The starting design is a nanobody that sits against a bacterial MmcQ/YjbR family DNA-binding protein mainly through its CDR3 loop. All structures and binding outcomes here are computed predictions, not laboratory measurements.

Target: MKYGQDPRLSQLTEICLALPEAVRCDQGQHAAFTVRKKNFAYFLNDHHGDGIVSVCAKALPGENSALIAAHPQKFYLPAYVGPRGWVGLRLDRGKIDWNEVRDLITASYLQVAPKRLAAQVEEGLG

Starting nanobody: DVQLVESGGGLVQPGGSLRLSCAASGFTSGINEMGWFRQAPGKEREFIGSIIWSNGKTFYAVSEKGRFTISRDNSKNTLYLQMNSLRPEDTAVYYCAARVGEDEILYGYWGQGTLVTVSS

In silico complex, binder last:
């Protein structure tokens, strides 16, 4: 089975690529999602042998810590980028709330994207 | 310009050893992490291992079973892969990659690769 066949990656890709100018770039079993070459989301699968399947996205500093404190069984602090506000949401623990994933991804995109693209997304959210 | 250039590939007999090098140049920011990957014909690119540039801490894919050793030389901005007890299954194009920028969890820079052929 090829890395691109994971249903969780497929669903995440649908969410991410619905955003303006989003691009998916694969690296083995992982994927990065970018807008204008800036990362707004990752799909990680066993990154550095950690056994975790997750989506990582940029929250606000402090908000990532709050999510982890409230739900430590499903949120975690990813390596390297955690102090910059990133948070990991596990996709390998029970039922996945894809609305929660969509909200996390959209919030990350709005922080990262150029203002014109972010405004397009905000307008669509009504 | 940012460049990663692999060297040291070639033909080697089973049981032999080979050391690959990856020279990094053009990075205005410091390198955070460098890693080795390989891609055999008809297969997906697979992770071999990586090294955190500042402290030398290494991570290896479970499948490597201690035959490969990653090291670096900070003074030369060079990454190394020492491969021992080589098998025909190790035949692949070997790539180095670097993680440099802010908000990078995965590798943003890649070399063009160096071919390793293990054959009797």
């Amino acid at each position: 089975m090829k890395y691109g066949q994971d249903p969780r990656l497929s669903q995440l890709t649908e969410i991410c690529l619905a955003l303006p100018e989003a691009v998916r770039c694969d690296q083995g079993q992982h994927a990065a999602f970018t807008v204008r070459k800036k990362n707004f989301a990752y799909f990680l699968n066993d990154h550095h042998g950690d056994g975790i399947v997750s989506v990582c996205a940029k929250a606000l500093p402090g908000e990532n810590s709050a999510l982890i404190a409230a739900h430590p069984q499903k949120f975690y602090l990813p390596a390297y980028v955690g102090p910059r506000g990133w948070v990991g949401l596990r996709l390998d623990r029970g039922k996945i709330d894809w609305n929660e994933v969509r909200d996390l991804i959209t919030a990350s995109y709005l922080q990262v994207a150029p203002k014109r693209l972010a405004a397009q997304v905000e307008e669509g959210l009504g | 310009d940012v460049q990663l250039v692999e060297s040291g590939g070639g033909l080697v007999q089973p049981g032999g050893s080979l050391r690959l090098s990856c020279a990094a140049s053009g990075f205005t920011s410091g390198i955070n992490e460098m890693g080795w990957f390989r891609q055999a014909p008809g297969k997906e690119r697979e992770f071999i291992g990586s090294i955190i540039w500042s402290n030398g801490k290494t991570f290896y894919a479970v499948s490597e079973k201690g035959r490969f050793t990653i090291s670096r030389d900070n003074s030369k901005n060079t990454l190394y892969l020492q491969m021992n007890s080589l098998r025909p299954e190790d035949t692949a194009v070997y790539y180095c990659a670097a993680r440099v920028g802010e908000d990078e969890i995965l590798y943003g820079y890649w070399g063009q690769g160096t071919l390793v052929t293990v054959s009797s």

Numbering is sequential along each chain, not an antibody scheme. In CDR3, Ile105 and Leu106 rest on target strand residues Tyr42 and Leu44, while Asp103 pairs with target Lys58 and Arg84. CDR1 and CDR2 meet target loop residues His48 and Tyr80. Each mutant is built from and compared with the reference, the best design so far.

Binder Glu102 forms a salt bridge with target Arg84. What is the expected outcome of E102R? Binding likely improves, and this mutant becomes the reference. The arginine lies against Arg84 and adds a backbone hydrogen bond, which may offset the repulsion between like charges.

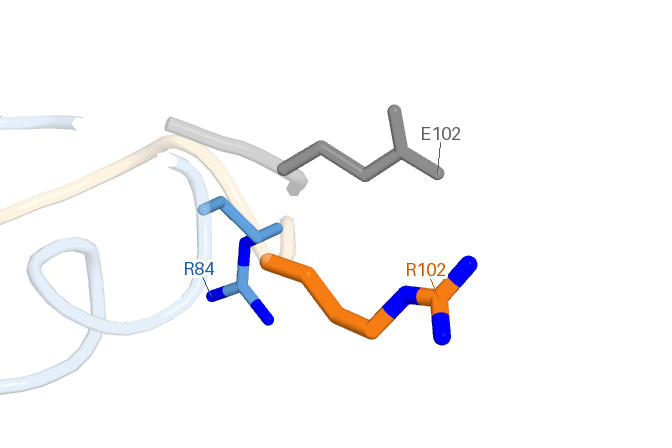
E102R beside target Arg84, with the old side chain gray, the new one orange and the target blue. Here and below, any dashes link polar atoms that lie close in one sampled model; the text goes by what most predictions agree on, which may be fewer bonds.

Binder Leu106 nestles among target Gln27, His30, Ala31, Tyr42 and Leu44, and binder Tyr107 holds Gln27. Is the L106N/Y107V mutant a stronger or weaker binder? A weaker one, by prediction. No reliable pose emerges; a polar asparagine may suit leucine's greasy niche poorly, though valine could share the blame.

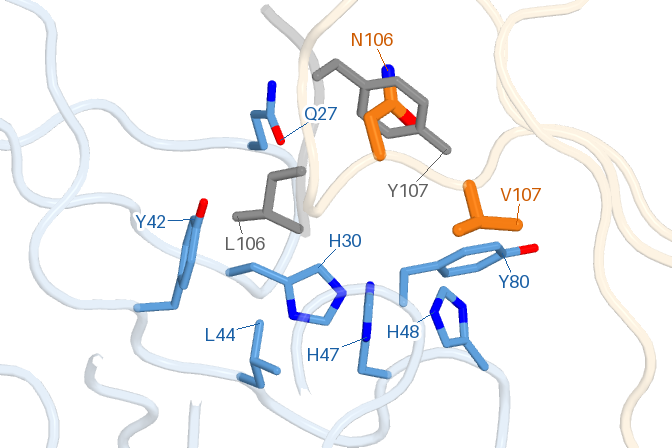
L106N and Y107V, with target residues including Gln27, His30, Tyr42 and Leu44.

Binder Phe59, in CDR2, touches target His48, and binder Arg102 touches target Arg84. Would F59Y with R102K be a step backward? No, a predicted step forward, and both are kept. Each retains its partner, although lysine loses the backbone hydrogen bond. The contacts do not explain the gain.

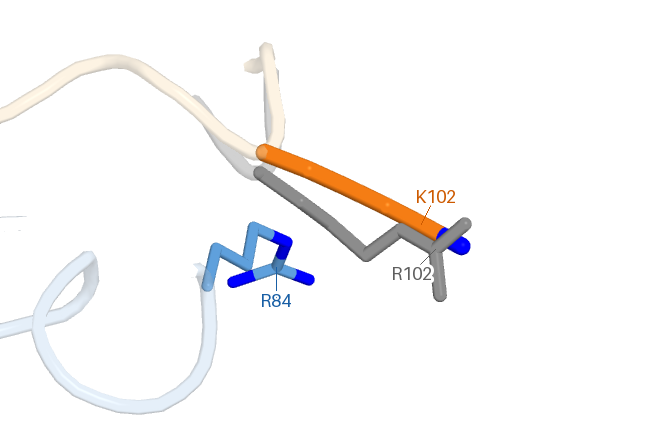
R102K beside target Arg84.

Binder Arg99 leans on target Tyr80, while binder Glu104 only grazes the target. Is binding impaired by R99F with E104M? Yes, severely in the model. Phenylalanine still meets Tyr80 and methionine stays peripheral, but binder Ile105 loses target Cys56, suggesting a less well seated CDR3.

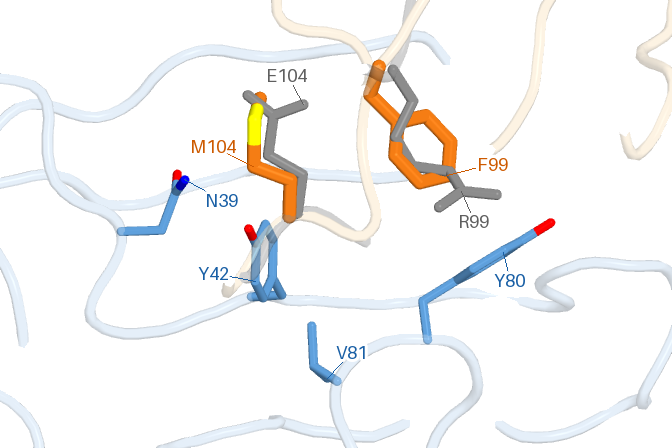
R99F and E104M with target Asn39, Tyr42, Tyr80 and Val81.

Next to the peripheral Glu104, binder Ile105 fills a hollow lined by target Tyr42, Leu44, Cys56 and Val81. Is E104F with I105W an upgrade? No, a large predicted downgrade. The binder cannot be placed with confidence, perhaps because two bulky neighbouring rings crowd the site.

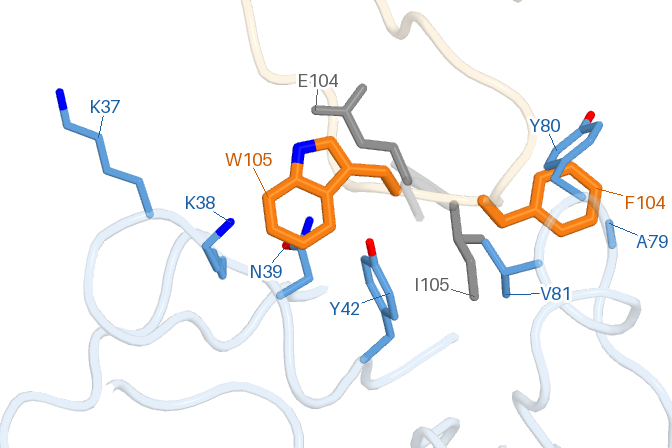
E104F and I105W laid onto the earlier pose, near target Asn39, Tyr42, Tyr80 and Val81.

Binder Lys102 rests on target Arg84, and Ile105 still occupies its hollow. How does K102R with I105Y alter recognition? Modelled recognition improves, making this the reference. Arg102 has no stable contact, whereas Tyr105 keeps the backbone hydrogen bond to target Tyr42 and trades target Cys56 for His47, Pro78, Ala79 and Tyr80. That broader coverage may help, though neither substitution is tested alone.

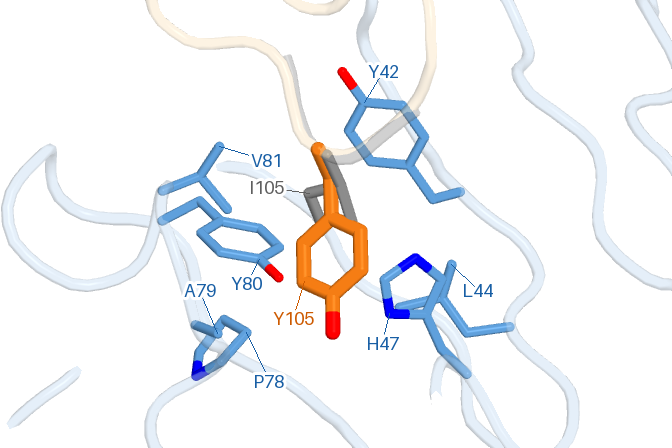
I105Y among target Tyr42, Leu44, His47 and Pro78 through Val81.

Binder Arg99 and Tyr105 both touch target Tyr80. What outcome is expected from R99N with Y105I? Binding likely improves, and both carry forward. Ile105 regains target Cys56 and keeps Pro78. Asn99 hardly reaches Tyr80, but binder Asn32 and Glu33 now engage it, so a shorter side chain may leave room for CDR1.

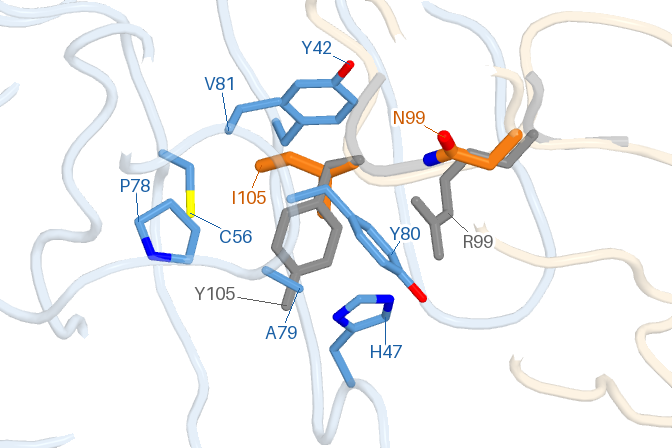
R99N and Y105I, with target residues including Tyr42, Cys56, Pro78 and Tyr80.

Binder Tyr59 lies against target His48, and binder Arg102 skims target Val81 and Arg84. Does Y59N with R102Y make a stronger or weaker binder? The prediction is a weaker one. Asn59 still touches His48 and Tyr102 settles on Arg84. Losing the aromatic surface at 59 may cost more than the new contact returns.

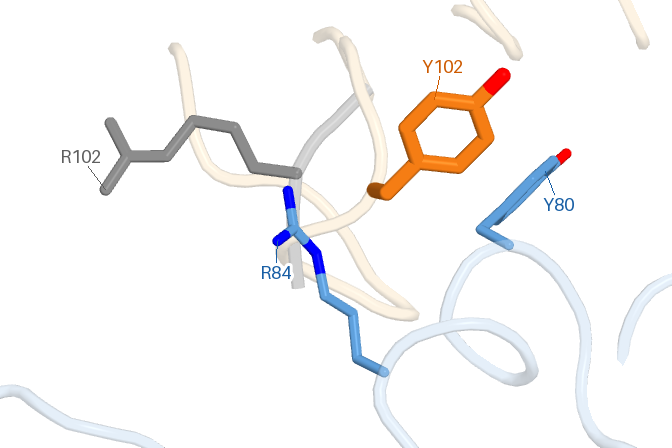
R102Y near target Tyr80 and Arg84, with the old binder laid onto the new pose.

Binder Asn32 touches target Tyr80, and binder Tyr107 has a backbone hydrogen bond with target Gln27. Would N32I with Y107H be a step backward? Yes, predicted binding worsens sharply. His107 still bonds to Gln27, but Ile32 finds no lasting partner and the pose shifts. Binder Glu33 loses its hydrogen bonds to target His48 and Tyr80, which a new salt bridge to target Arg84 apparently cannot replace.

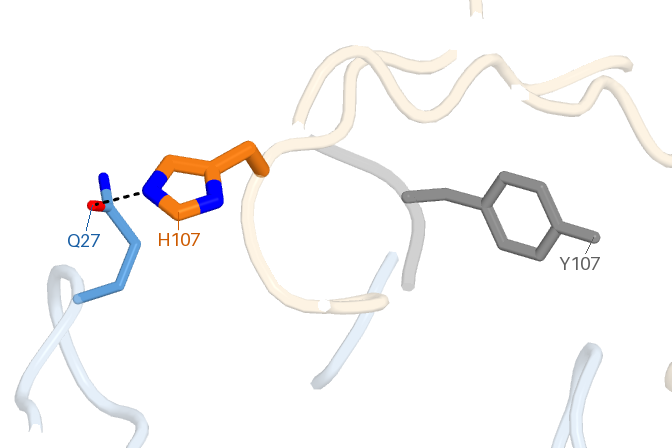
Y107H beside target Gln27, with the old binder laid onto the new pose.

Binder Glu104 sits at the rim, while Leu106 fits against target Gln27, His30, Tyr42 and Leu44. Is binding impaired by E104W with L106F? Yes, the computed loss is large. No dependable pose forms; phenylalanine may overfill leucine's niche, or tryptophan may disturb the loop.

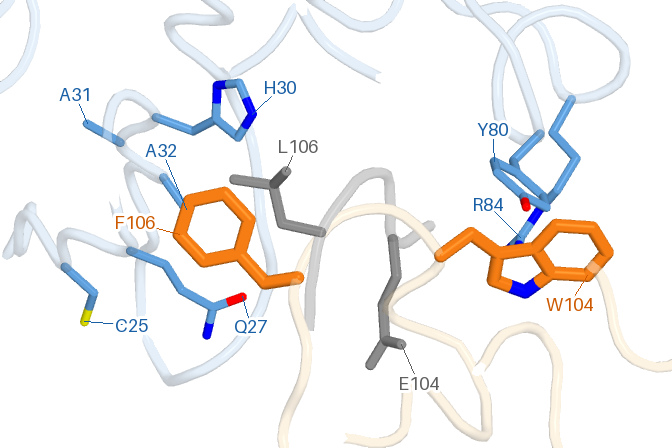
E104W and L106F, with target residues including Gln27, His30, Tyr80 and Arg84.

Binder Glu33 hydrogen-bonds to target His48 and Tyr80, whereas binder Glu104 makes little contact. Is E33L with E104S an upgrade? No, it is expected to be a steep downgrade. The binder's placement becomes uncertain. Leucine cannot make those side-chain bonds, a plausible cause, although serine may contribute.

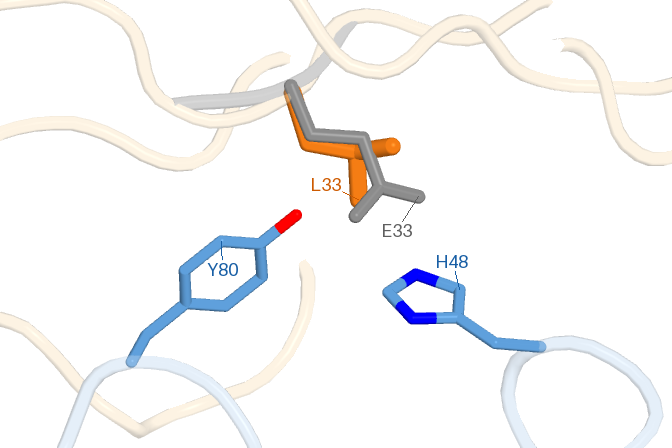
E33L laid onto the earlier pose, beside target His48 and Tyr80.

Binder Ile52, in CDR2, rests on target His48. How does I52H alter recognition? Predicted recognition worsens. Histidine meets target Tyr80 instead, suggesting that a nonpolar side chain against His48 serves better than a polar ring.

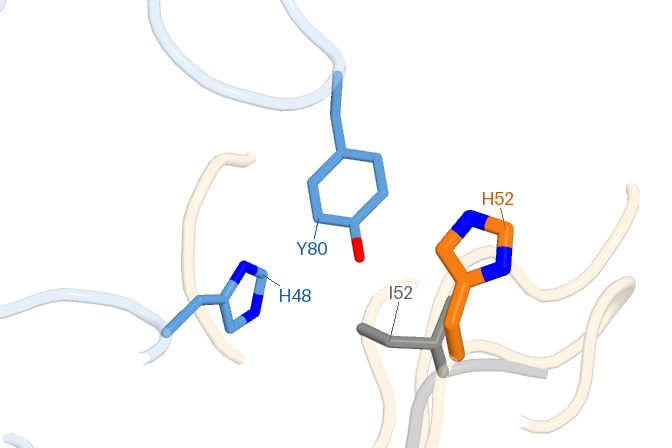
I52H with target His48 and Tyr80.

Binder Ile52 touches target His48, and binder Asn99 just brushes target Tyr80. What should be expected from I52A with N99Y? Binding is likely much impaired. Alanine loses His48, tyrosine presses on Tyr80, and binder Ile105 loses target Pro78. Both the missing bulk at 52 and the added bulk at 99 could unsettle the fit.

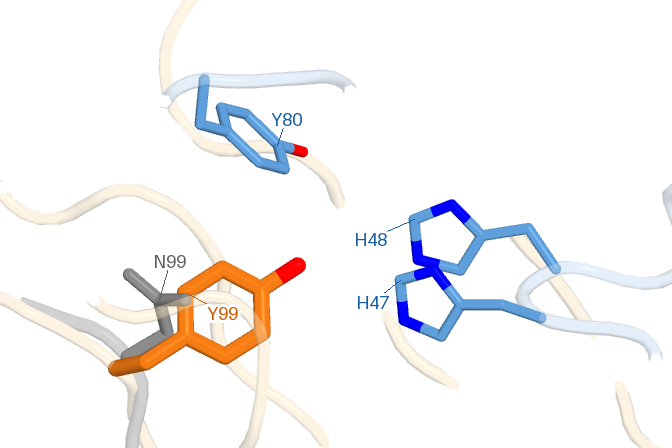
N99Y with target His47, His48 and Tyr80.

Binder Asn32 contacts target Tyr80, and binder Glu104 skims target Asn39, Tyr42, Tyr80 and Val81. Is the N32V/E104L mutant stronger or weaker? Neither; modelled binding is about equal, and the reference stands. Both new side chains keep similar contacts, so neither position seems to require polarity.

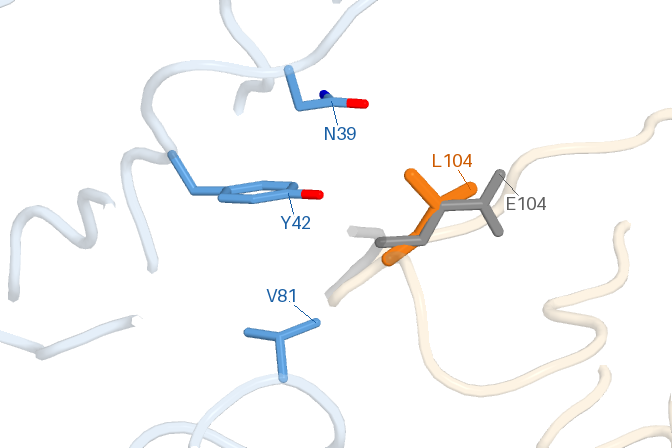
E104L near target Asn39, Tyr42 and Val81.

Binder Leu106 sits against the target's strands, with Tyr107 alongside on target Gln27. Would L106A with Y107K be a step backward? Yes, a long one by prediction. The binder adopts a different pose, where alanine touches only Gln27 and lysine scarcely reaches it. Lost hydrophobic packing is a likely cause.

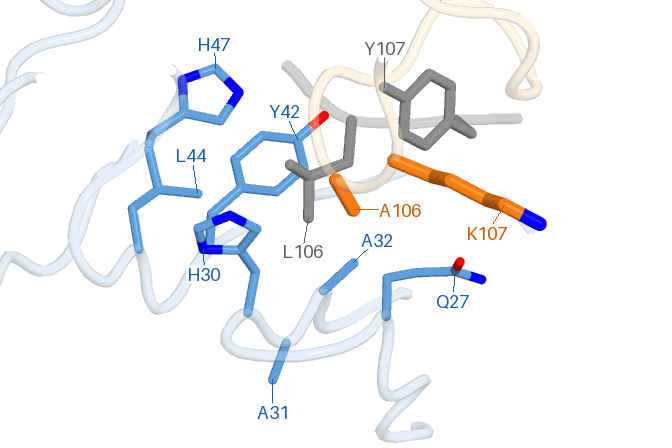
L106A and Y107K, with target residues including Gln27, His30, Tyr42 and Leu44.

Binder Asn32 meets target Tyr80, while binder Asp103 has a salt bridge to target Arg84 and a backbone hydrogen bond with target Tyr42. Is binding impaired by N32R with D103N? No, it is predicted to be roughly preserved, and the reference stays. Arg32 keeps Tyr80 despite nearing the positive Arg84, and Asn103 gives up both bonds but rests on Arg84. The salt bridge therefore appears dispensable.

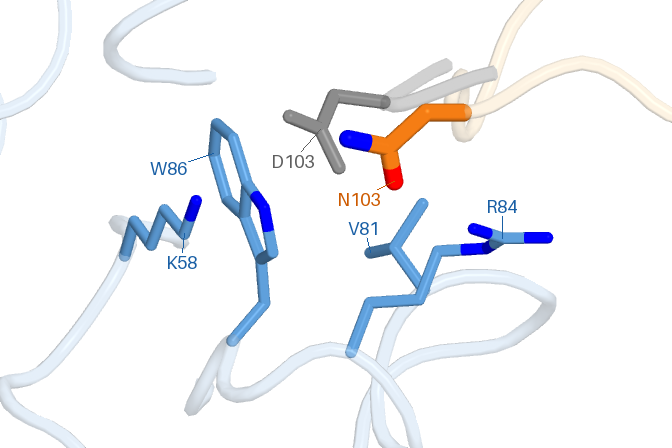
D103N with target Lys58, Val81, Arg84 and Trp86.

The best design overall carries F59Y, R99N and E102R. It is predicted to bind far better than the start, with a confidently modelled interface.

Final nanobody: DVQLVESGGGLVQPGGSLRLSCAASGFTSGINEMGWFRQAPGKEREFIGSIIWSNGKTYYAVSEKGRFTISRDNSKNTLYLQMNSLRPEDTAVYYCAANVGRDEILYGYWGQGTLVTVSS

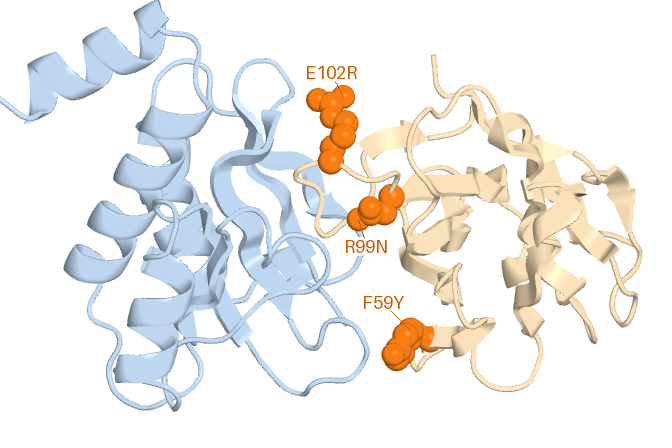
The final complex, with the target pale blue, the binder pale orange and side chains that differ from the start as orange spheres.

For this target, the predictions favor a hydrophobic CDR3 core: binder Ile105 and Leu106 on target Tyr42 and Leu44, with tyrosine also accommodated at 105. Beside it, binder Tyr107 and framework Phe37 and Trp110 place aromatic rings against target Gln27. At target His48 and Tyr80, they favor a hydrogen-bonding glutamate at binder position 33, a nonpolar isoleucine at 52 and an aromatic residue at 59. Arginine is preferred to glutamate at 102, and a compact asparagine suits 99, while 32, 103 and 104 accept some change.

They disfavor histidine at 52 and, on the less certain evidence of paired substitutions, replacing Glu33, Leu106 or Tyr107, adding aromatic rings at 99 or 104, and putting tryptophan at 105.